# Sequential substitutions in a nanobody against an Hsp20/alpha crystallin family protein from Halobacteria

The target was an Hsp20/alpha crystallin family protein from Halobacteria. Residues in both chains were numbered sequentially.

Target sequence: MPSTAPQTFSLPTRVVHEPEADRFSVVVETRGATLEDITVAVGSQTIRLEVDGLMQHVDEFVPPSPERSFGDDRQAHYHNGILTISVETVPRRD

Starting nanobody sequence: QVQLQESGGGLVQPGGSLRLSCAASGTVSRVSAMGWYRQAPGKERELVASITRGGRANYAESVEGRFTISRDNVKNTLYLQMNSLKPEDTAMYYCRDELSGSWGQGTQVTVSS

Here is the predicted structure of the unmutated complex.
Amino acid sequence: MPSTAPQTFSLPTRVVHEPEADRFSVVVETRGATLEDITVAVGSQTIRLEVDGLMQHVDEFVPPSPERSFGDDRQAHYHNGILTISVETVPRRD
Amino acid sequence: QVQLQESGGGLVQPGGSLRLSCAASGTVSRVSAMGWYRQAPGKERELVASITRGGRANYAESVEGRFTISRDNVKNTLYLQMNSLKPEDTAMYYCRDELSGSWGQGTQVTVSS
């Protein structure tokens, strides 16, 4: 299940699901965090965003429905303080 | 596309040490976590250690205190220092780029007297 930002910050986040394109995107404003502080991992049932600081911050995002998983087409782009994570969604087979 | 190539495996006696390397190339995201996994014959592939871009590491309980994961973000290289090796550490070791889901080909570690 997704968790909120840790007790120091909540990062502004927008989730965009494009079901006709089979894409799931997370757009995060990384105010105050630098690239070195931010790490992304993607599994079949989670997108995990970690922000390293005084305390560890972990956000997790799940696929848009129980019948979907995150696929292997995965991208992350960081520009002007905006992190965009974009992953395909595929039928769940596990 | 991310390509991963592991190296540094080999045959070592119990109590010995090895250092694994994983060179990443291609479209490597600078925000991806990286991990080392292992698979012994007849077992499922399991996470050994992971590391964030900022250097925060997490370890499987069975290796904590003995293994150290590190990364060089300039060279896009992941390392695993393995000390105090035991026969149960025998496995094929794989590097993974956690954003892309890409795996390397693996490097064999065999701990035997």

All structures, and all changes in binding, were computed; none was measured.

## 1. V31F

The first mutant carried a substitution in CDR1 of the nanobody. In the starting design, V31 lay against target residues L35, V40 and L83, and its backbone hydrogen-bonded with the backbone of V40. V31F is predicted to be beneficial, so it was carried forward into the parent sequence. F31 kept the backbone pairing with V40 and made side-chain contact with L35, I38, Y78 and L83, while the neighboring binder residue R30 lost its contact with L35. The larger aromatic side chain probably suited this mostly hydrophobic patch.

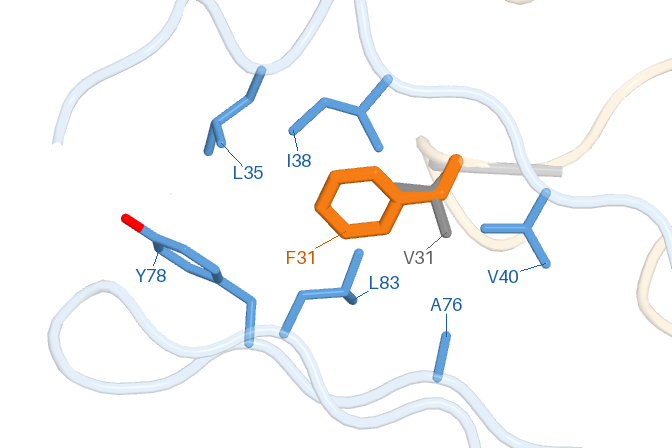
Close-up of V31F, with the old side chain in gray, the new one in orange and target residues L35, I38, V40, A76, Y78 and L83 in blue. Only one of the repeated predictions is pictured each time, with dashes for its possible hydrogen bonds; the discussion ignores those that don't recur across predictions.

## 2. L99A

L99, in CDR3 of the nanobody, touched V40 and R74 of the target, and its backbone hydrogen-bonded to R74. L99A replaced the branched hydrophobic side chain with a single methyl group. This mutant is strongly disfavored by the calculation, and the parent sequence was retained. The model did not settle on a reliable placement for the mutant, so no new contacts could be assigned to A99. Loss of hydrophobic bulk is a likely cause.

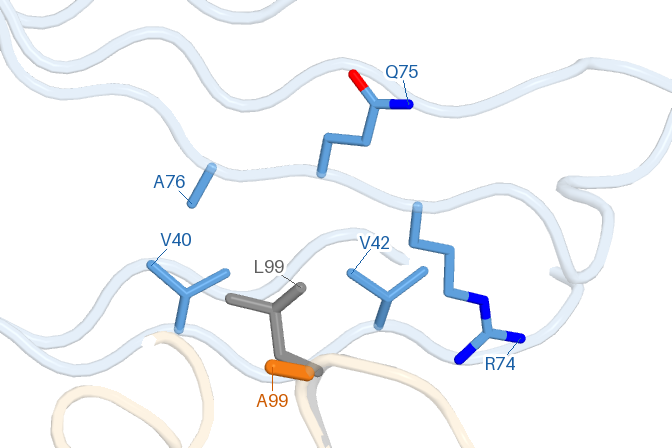
Close-up of L99A, with the variant laid onto the parent pose, showing target residues V40, V42, R74, Q75 and A76.

## 3. S100L

S100 sat beside L99 in CDR3 and only grazed target residues D72 and R74. S100L exchanged a small polar side chain for a larger hydrophobic one. The mutant comes out ahead in the prediction, and L100 joined F31 in the parent sequence. L100 itself still made only marginal contact with D72 and R74, although the adjacent binder residue L99 now reached A76. These contacts do not fully explain the gain; added hydrophobic surface at the edge of the interface may have contributed.

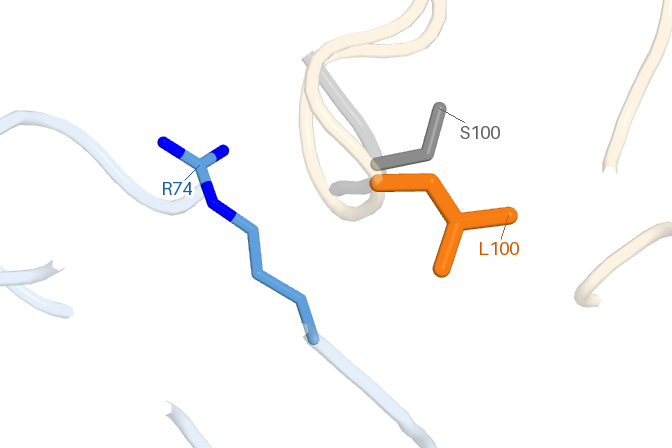
Close-up of S100L beside target residue R74.

## 4. R53L

R53, in CDR2, lay against E36 of the target, and its backbone hydrogen-bonded to T39. R53L removed the positive charge but kept a sizeable side chain. The substitution is predicted to be strongly deleterious, and R53 was kept. L53 retained both the contact with E36 and the backbone hydrogen bond to T39, so the loss did not show in the contacts. What did change was the charge: an arginine beside the acidic E36 is electrostatically favorable, whereas leucine offers no such attraction, which probably accounts for some of the penalty.

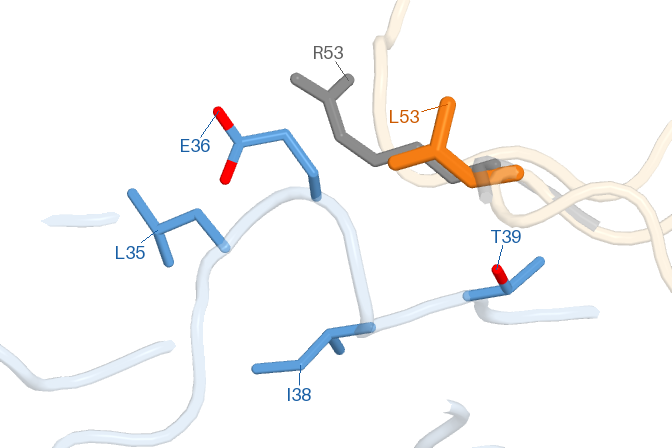
Close-up of R53L, with target residues L35, E36, I38 and T39.

## 5. L99N

By this point L99 of the nanobody touched V40 and A76, with its backbone still hydrogen-bonded to R74. L99N put a polar amide in place of the hydrophobic side chain. It falls far behind in the prediction, and the parent sequence stayed unchanged. As with L99A, the mutant could not be placed dependably, and no contacts were assigned to N99. Asparagine is both smaller and more polar than leucine, and so was probably a poor match for the nonpolar surface of V40 and A76.

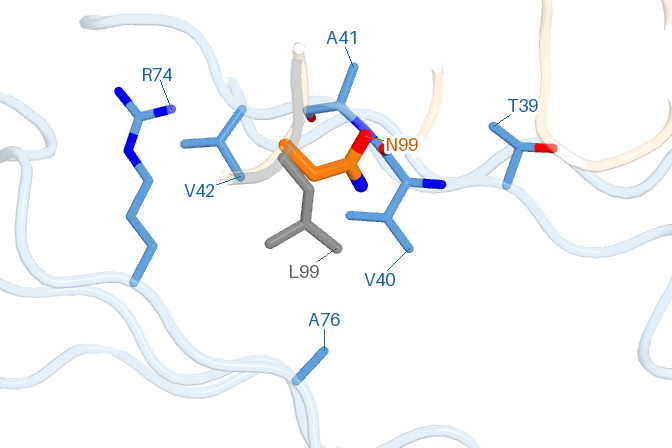
Close-up of L99N, with the variant laid onto the parent pose, showing target residues T39, V40, A41, V42, R74 and A76.

## 6. L99F

The same CDR3 leucine, in contact with V40 and A76 and hydrogen-bonded through its backbone to R74, was next replaced by phenylalanine. L99F kept the hydrophobic character but added an aromatic ring. The calculation strongly disfavors this mutant, and L99 remained. F99 was in fact modelled with more neighbors, namely V40, V42, R74, Q75 and A76, and it kept the backbone hydrogen bond to R74. F31 of the nanobody also gained contacts with V40 and A76. More contact therefore did not mean better predicted binding; the ring may have been too bulky for this site.

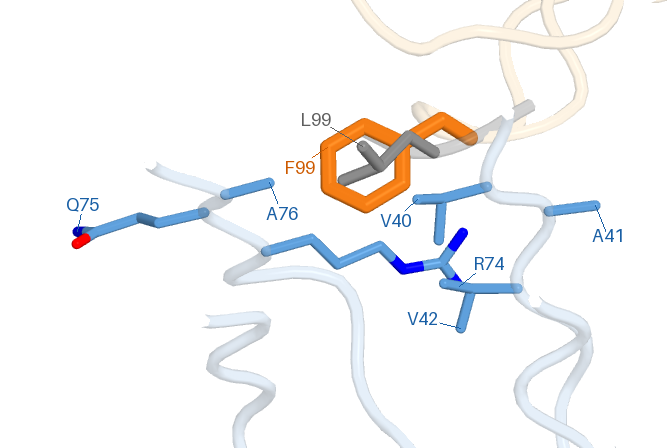
Close-up of L99F, with target residues V40, A41, V42, R74, Q75 and A76.

## 7. L99V

L99V tested a shorter branched hydrophobic side chain at the position that contacted V40 and A76 and hydrogen-bonded through its backbone to R74. The mutant is predicted to be deleterious, though less severely than the other substitutions tried here so far, and it was not carried forward. V99 preserved the backbone hydrogen bond and the contact with V40, but touched I85 rather than A76. Elsewhere in the nanobody, T27 met Y78 and the R53 side chain hydrogen-bonded to the backbone of E36. Valine's smaller size probably filled the site less well than leucine.

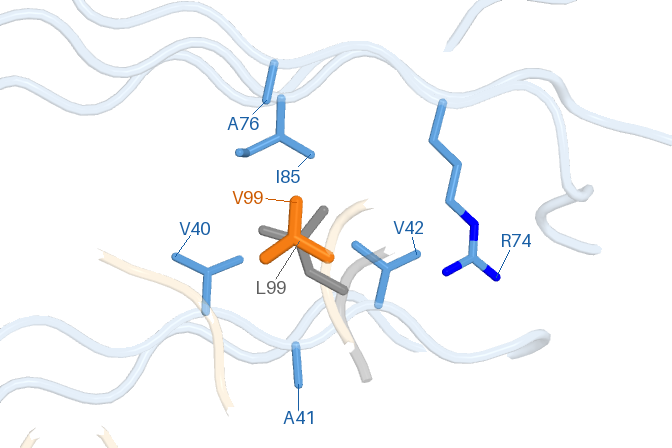
Close-up of L99V, with target residues V40, A41, V42, R74, A76 and I85.

## 8. G54Y

G54, in the CDR2 loop, came only marginally close to E36 and T39 of the target. G54Y introduced a large aromatic side chain where there had been none. The substitution comes out behind in the prediction, and glycine was retained. Y54 made a new contact with D52, while R56 of the nanobody now sat near the similarly charged R48. The added bulk, perhaps together with this proximity of two positive charges, may have outweighed the new contact.

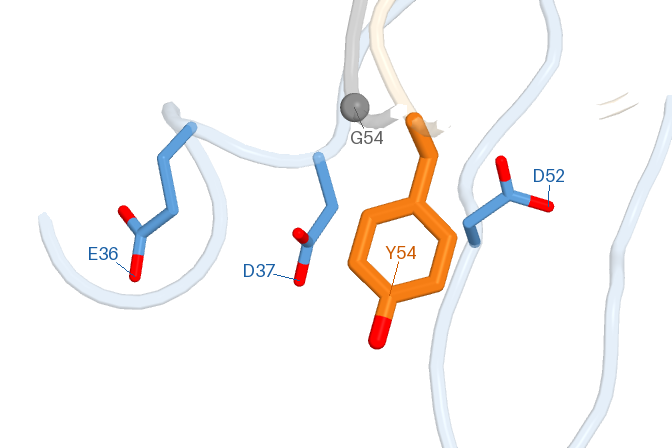
Close-up of G54Y, with target residues E36, D37 and D52.

## 9. L99Y

L99Y returned to the CDR3 leucine that touched V40 and A76 and hydrogen-bonded through its backbone to R74, this time adding both an aromatic ring and a hydroxyl group. The mutant is predicted to be strongly deleterious, and the parent sequence was again kept. No trustworthy arrangement emerged for Y99, so its contacts are unknown. Like phenylalanine, tyrosine is larger than leucine, and excess size is a plausible reason.

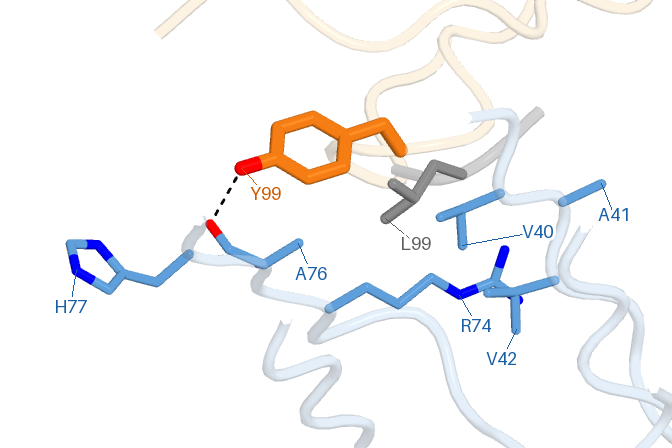
Close-up of L99Y, with target residues V40, A41, V42, R74, A76 and H77.

## 10. F31L

F31, the CDR1 residue introduced earlier, touched I38, Y78 and L83 of the target and paired through its backbone with V40. F31L swapped the aromatic ring for a branched aliphatic side chain. This mutant is strongly disfavored by the calculation, so F31 stayed in place. L31 kept the backbone pairing and touched L35, I38, A76, Y78 and L83, a wider set than before. The only recorded loss was a contact between the nanobody's R56 and Q56 of the target. The contacts do not explain so large a penalty.

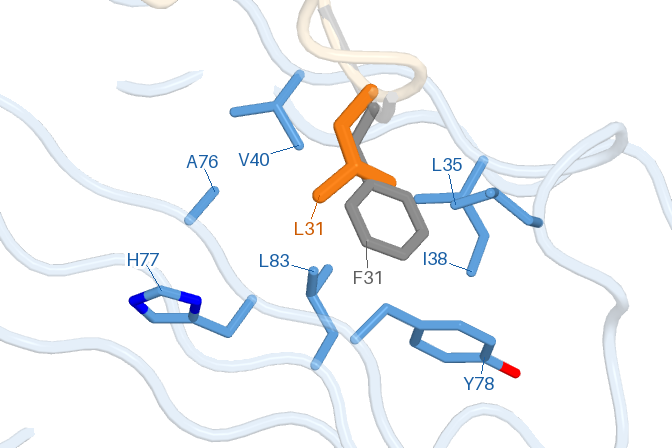
Close-up of F31L, with target residues L35, I38, V40, A76, H77, Y78 and L83.

## 11. L100V

L100, also introduced earlier, lay in CDR3 at the margin of the interface, close to D72 and R74. L100V shortened the side chain while leaving it hydrophobic. It is predicted to be deleterious, and L100 was retained. V100 had the same marginal contacts, so the model showed no clear cause; the smaller hydrophobic surface may have mattered.

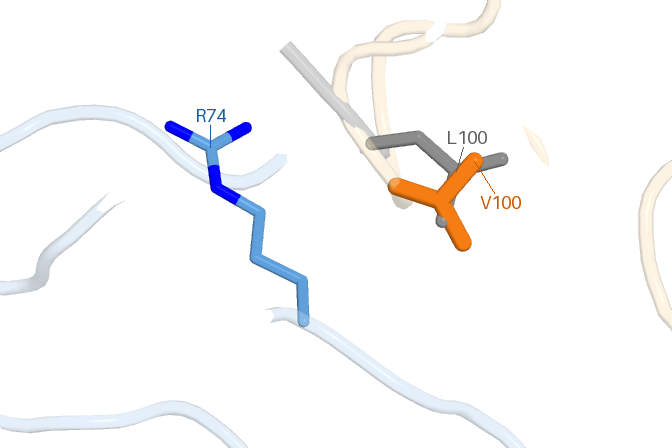
Close-up of L100V beside target residue R74.

## 12. R56M

R56, in CDR2, formed salt bridges with E50 and D52 of the target and lay against Q56. R56M left a long side chain but removed its charge. The mutant comes out behind in the prediction, and arginine was kept. M56 made no lasting contact with the target. The likely reason is direct: uncharged methionine cannot form salt bridges with the two acidic residues.

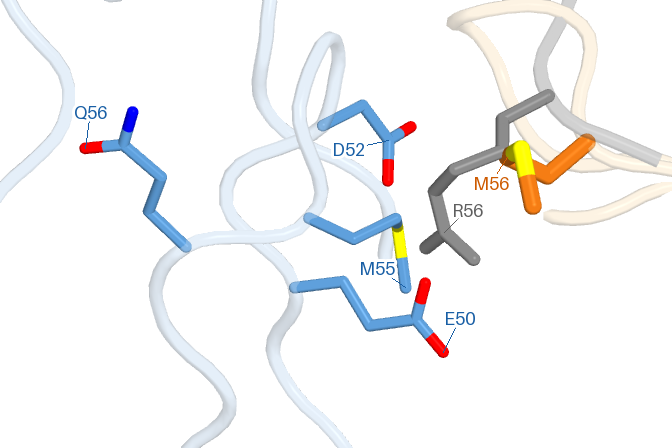
Close-up of R56M, with target residues E50, D52, M55 and Q56.

## 13. A33E

A33, in CDR1, contributed a hydrogen bond between its backbone and that of V40. A33E added a longer, negatively charged side chain. The substitution is favored by the calculation, and E33 entered the parent sequence alongside F31 and L100. E33 kept the backbone pairing, touched T39 and A41, and formed a salt bridge with R48 of the target. Meanwhile, the nanobody's R56 lost its salt bridge with D52 and moved near R48. The new attraction between E33 and R48 probably more than offset that change.

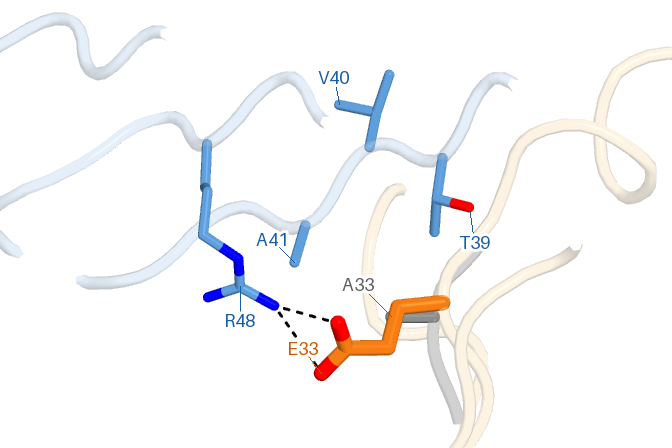
Close-up of A33E, with target residues T39, V40, A41 and R48.

## 14. G101D

G101, in CDR3, only skimmed R74 of the target. G101D added a short, acidic side chain. The mutant is predicted to be deleterious, and G101 was kept. D101 lay against R74 but also came close to D72, another negative charge. Among other binder residues, T52 touched D52, R56 regained its salt bridge with D52, and L99 exchanged A76 for I85; V28 lost A76 and L100 lost Q75. Repulsion between D101 and D72 is a reasonable explanation, though the shifts elsewhere may also have played a part.

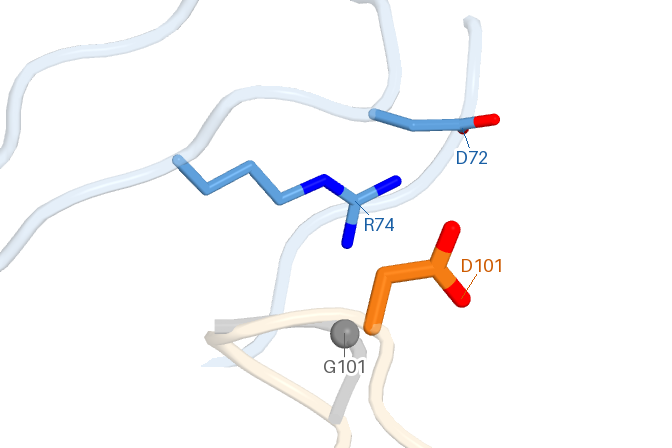
Close-up of G101D, with target residues D72 and R74.

## 15. F31V

F31V restored the original CDR1 residue, now with E33 and L100 present. F31 had touched I38, Y78 and L83 and paired through its backbone with V40. The change is predicted to be essentially neutral, and the parent sequence retained F31. V31 kept the backbone pairing and met L35, I38, V40 and L83. Around it, R30 touched L35, R56 bridged to D52 and moved away from R48, and L99 reached I85, while V28 lost A76. These rearrangements may have compensated for the smaller side chain, so the earlier benefit of phenylalanine appeared to depend on its surroundings.

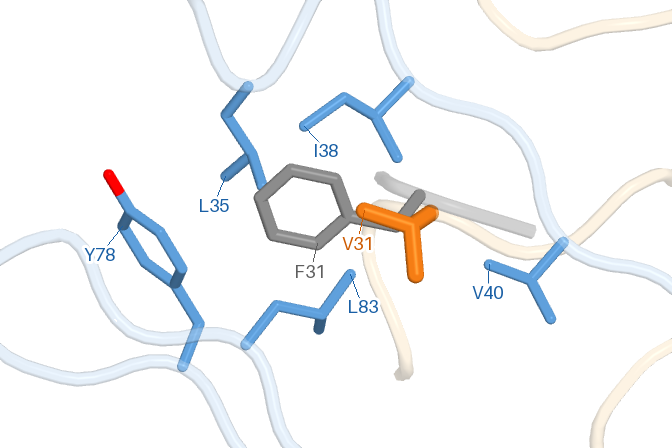
Close-up of F31V, with target residues L35, I38, V40, Y78 and L83.

## 16. L100E

L100 of the nanobody now lay against Q75 of the target. L100E replaced its hydrophobic side chain with an acidic one. The mutant falls far behind in the prediction, and L100 was kept. E100 lost the contact with Q75 and only brushed D72 and R74; V28 also lost A76. A negative charge near D72 was probably unwelcome, and the nearby R74 evidently did not compensate for it.

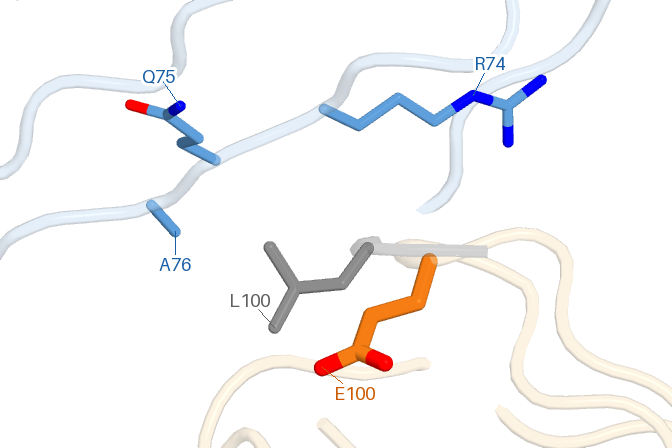
Close-up of L100E, with target residues R74, Q75 and A76.

## 17. T52H

T52, in CDR2, touched T39 and hydrogen-bonded to D52 of the target. T52H brought in a larger, polar aromatic side chain. The calculation rates the substitution as neutral, and T52 was retained. H52 kept the contact with T39 but hydrogen-bonded to E50 instead of D52. The R53 side chain also hydrogen-bonded to the backbone of L35, and R56 regained its salt bridge with D52 while leaving R48. Exchanging one acidic partner for another probably left the balance much the same.

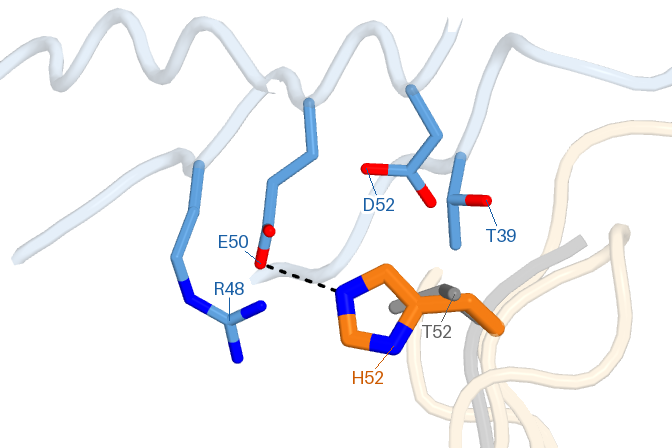
Close-up of T52H, with target residues T39, R48, E50 and D52.

## 18. E33S

E33 touched T39 and A41, bridged to R48, and paired through its backbone with V40. E33S replaced the acidic side chain with a small, uncharged one. The mutant is predicted to be deleterious, and E33 was kept. S33 retained the backbone pairing and the contact with A41, but lost T39 and the salt bridge. R56 recovered its bridge to D52, which did not make up the difference. The loss of attraction to R48 is the likeliest cause.

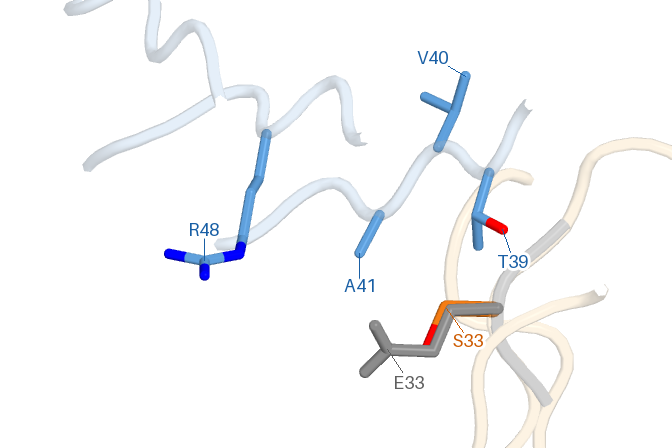
Close-up of E33S, with target residues T39, V40, A41 and R48.

## Final design

The overall best design combined V31F, S100L and A33E, and its predicted binding was far better than that of the starting nanobody.

Final nanobody sequence: QVQLQESGGGLVQPGGSLRLSCAASGTVSRFSEMGWYRQAPGKERELVASITRGGRANYAESVEGRFTISRDNVKNTLYLQMNSLKPEDTAMYYCRDELLGSWGQGTQVTVSS

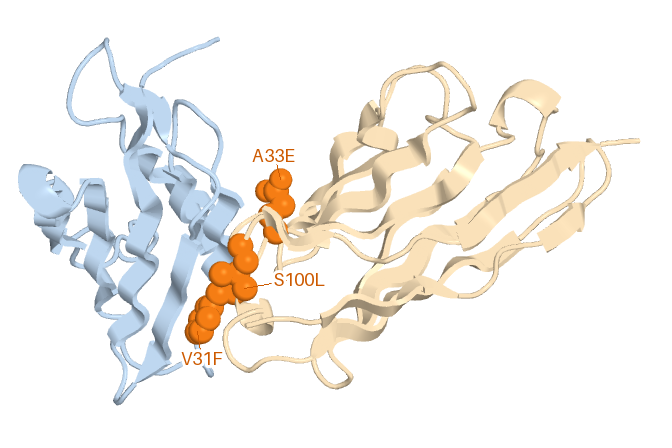
The whole final complex, with the target in pale blue, the binder in pale orange and the side chains that differ from the start as orange spheres.

## What this target wants from a binder

The predictions favored a hydrophobic CDR3 tip matched in size to the target surface around V40 and A76. At position 99, leucine outranked smaller, larger and more polar replacements alike. At position 100, leucine was also preferred: serine and valine ranked behind it, and glutamate far behind.

Charge placement mattered as well. The predictions favored an acidic residue at position 33, facing R48, and arginines at positions 53 and 56, near the acidic E36, E50 and D52. Position 52 tolerated either threonine or histidine, each hydrogen-bonded to an acidic target residue.

Position 31 favored a hydrophobic side chain over I38 and L83, but its exact preference stayed uncertain: phenylalanine improved on valine at first, the two were equivalent once E33 and L100 were present, and leucine ranked far behind for no visible reason.

The predictions advised against tyrosine at position 54, where glycine was preferred, and against acidic side chains at positions 100 and 101, close to D72. They also cautioned against counting contacts alone, since L99F and F31L gained neighbors yet ranked far worse.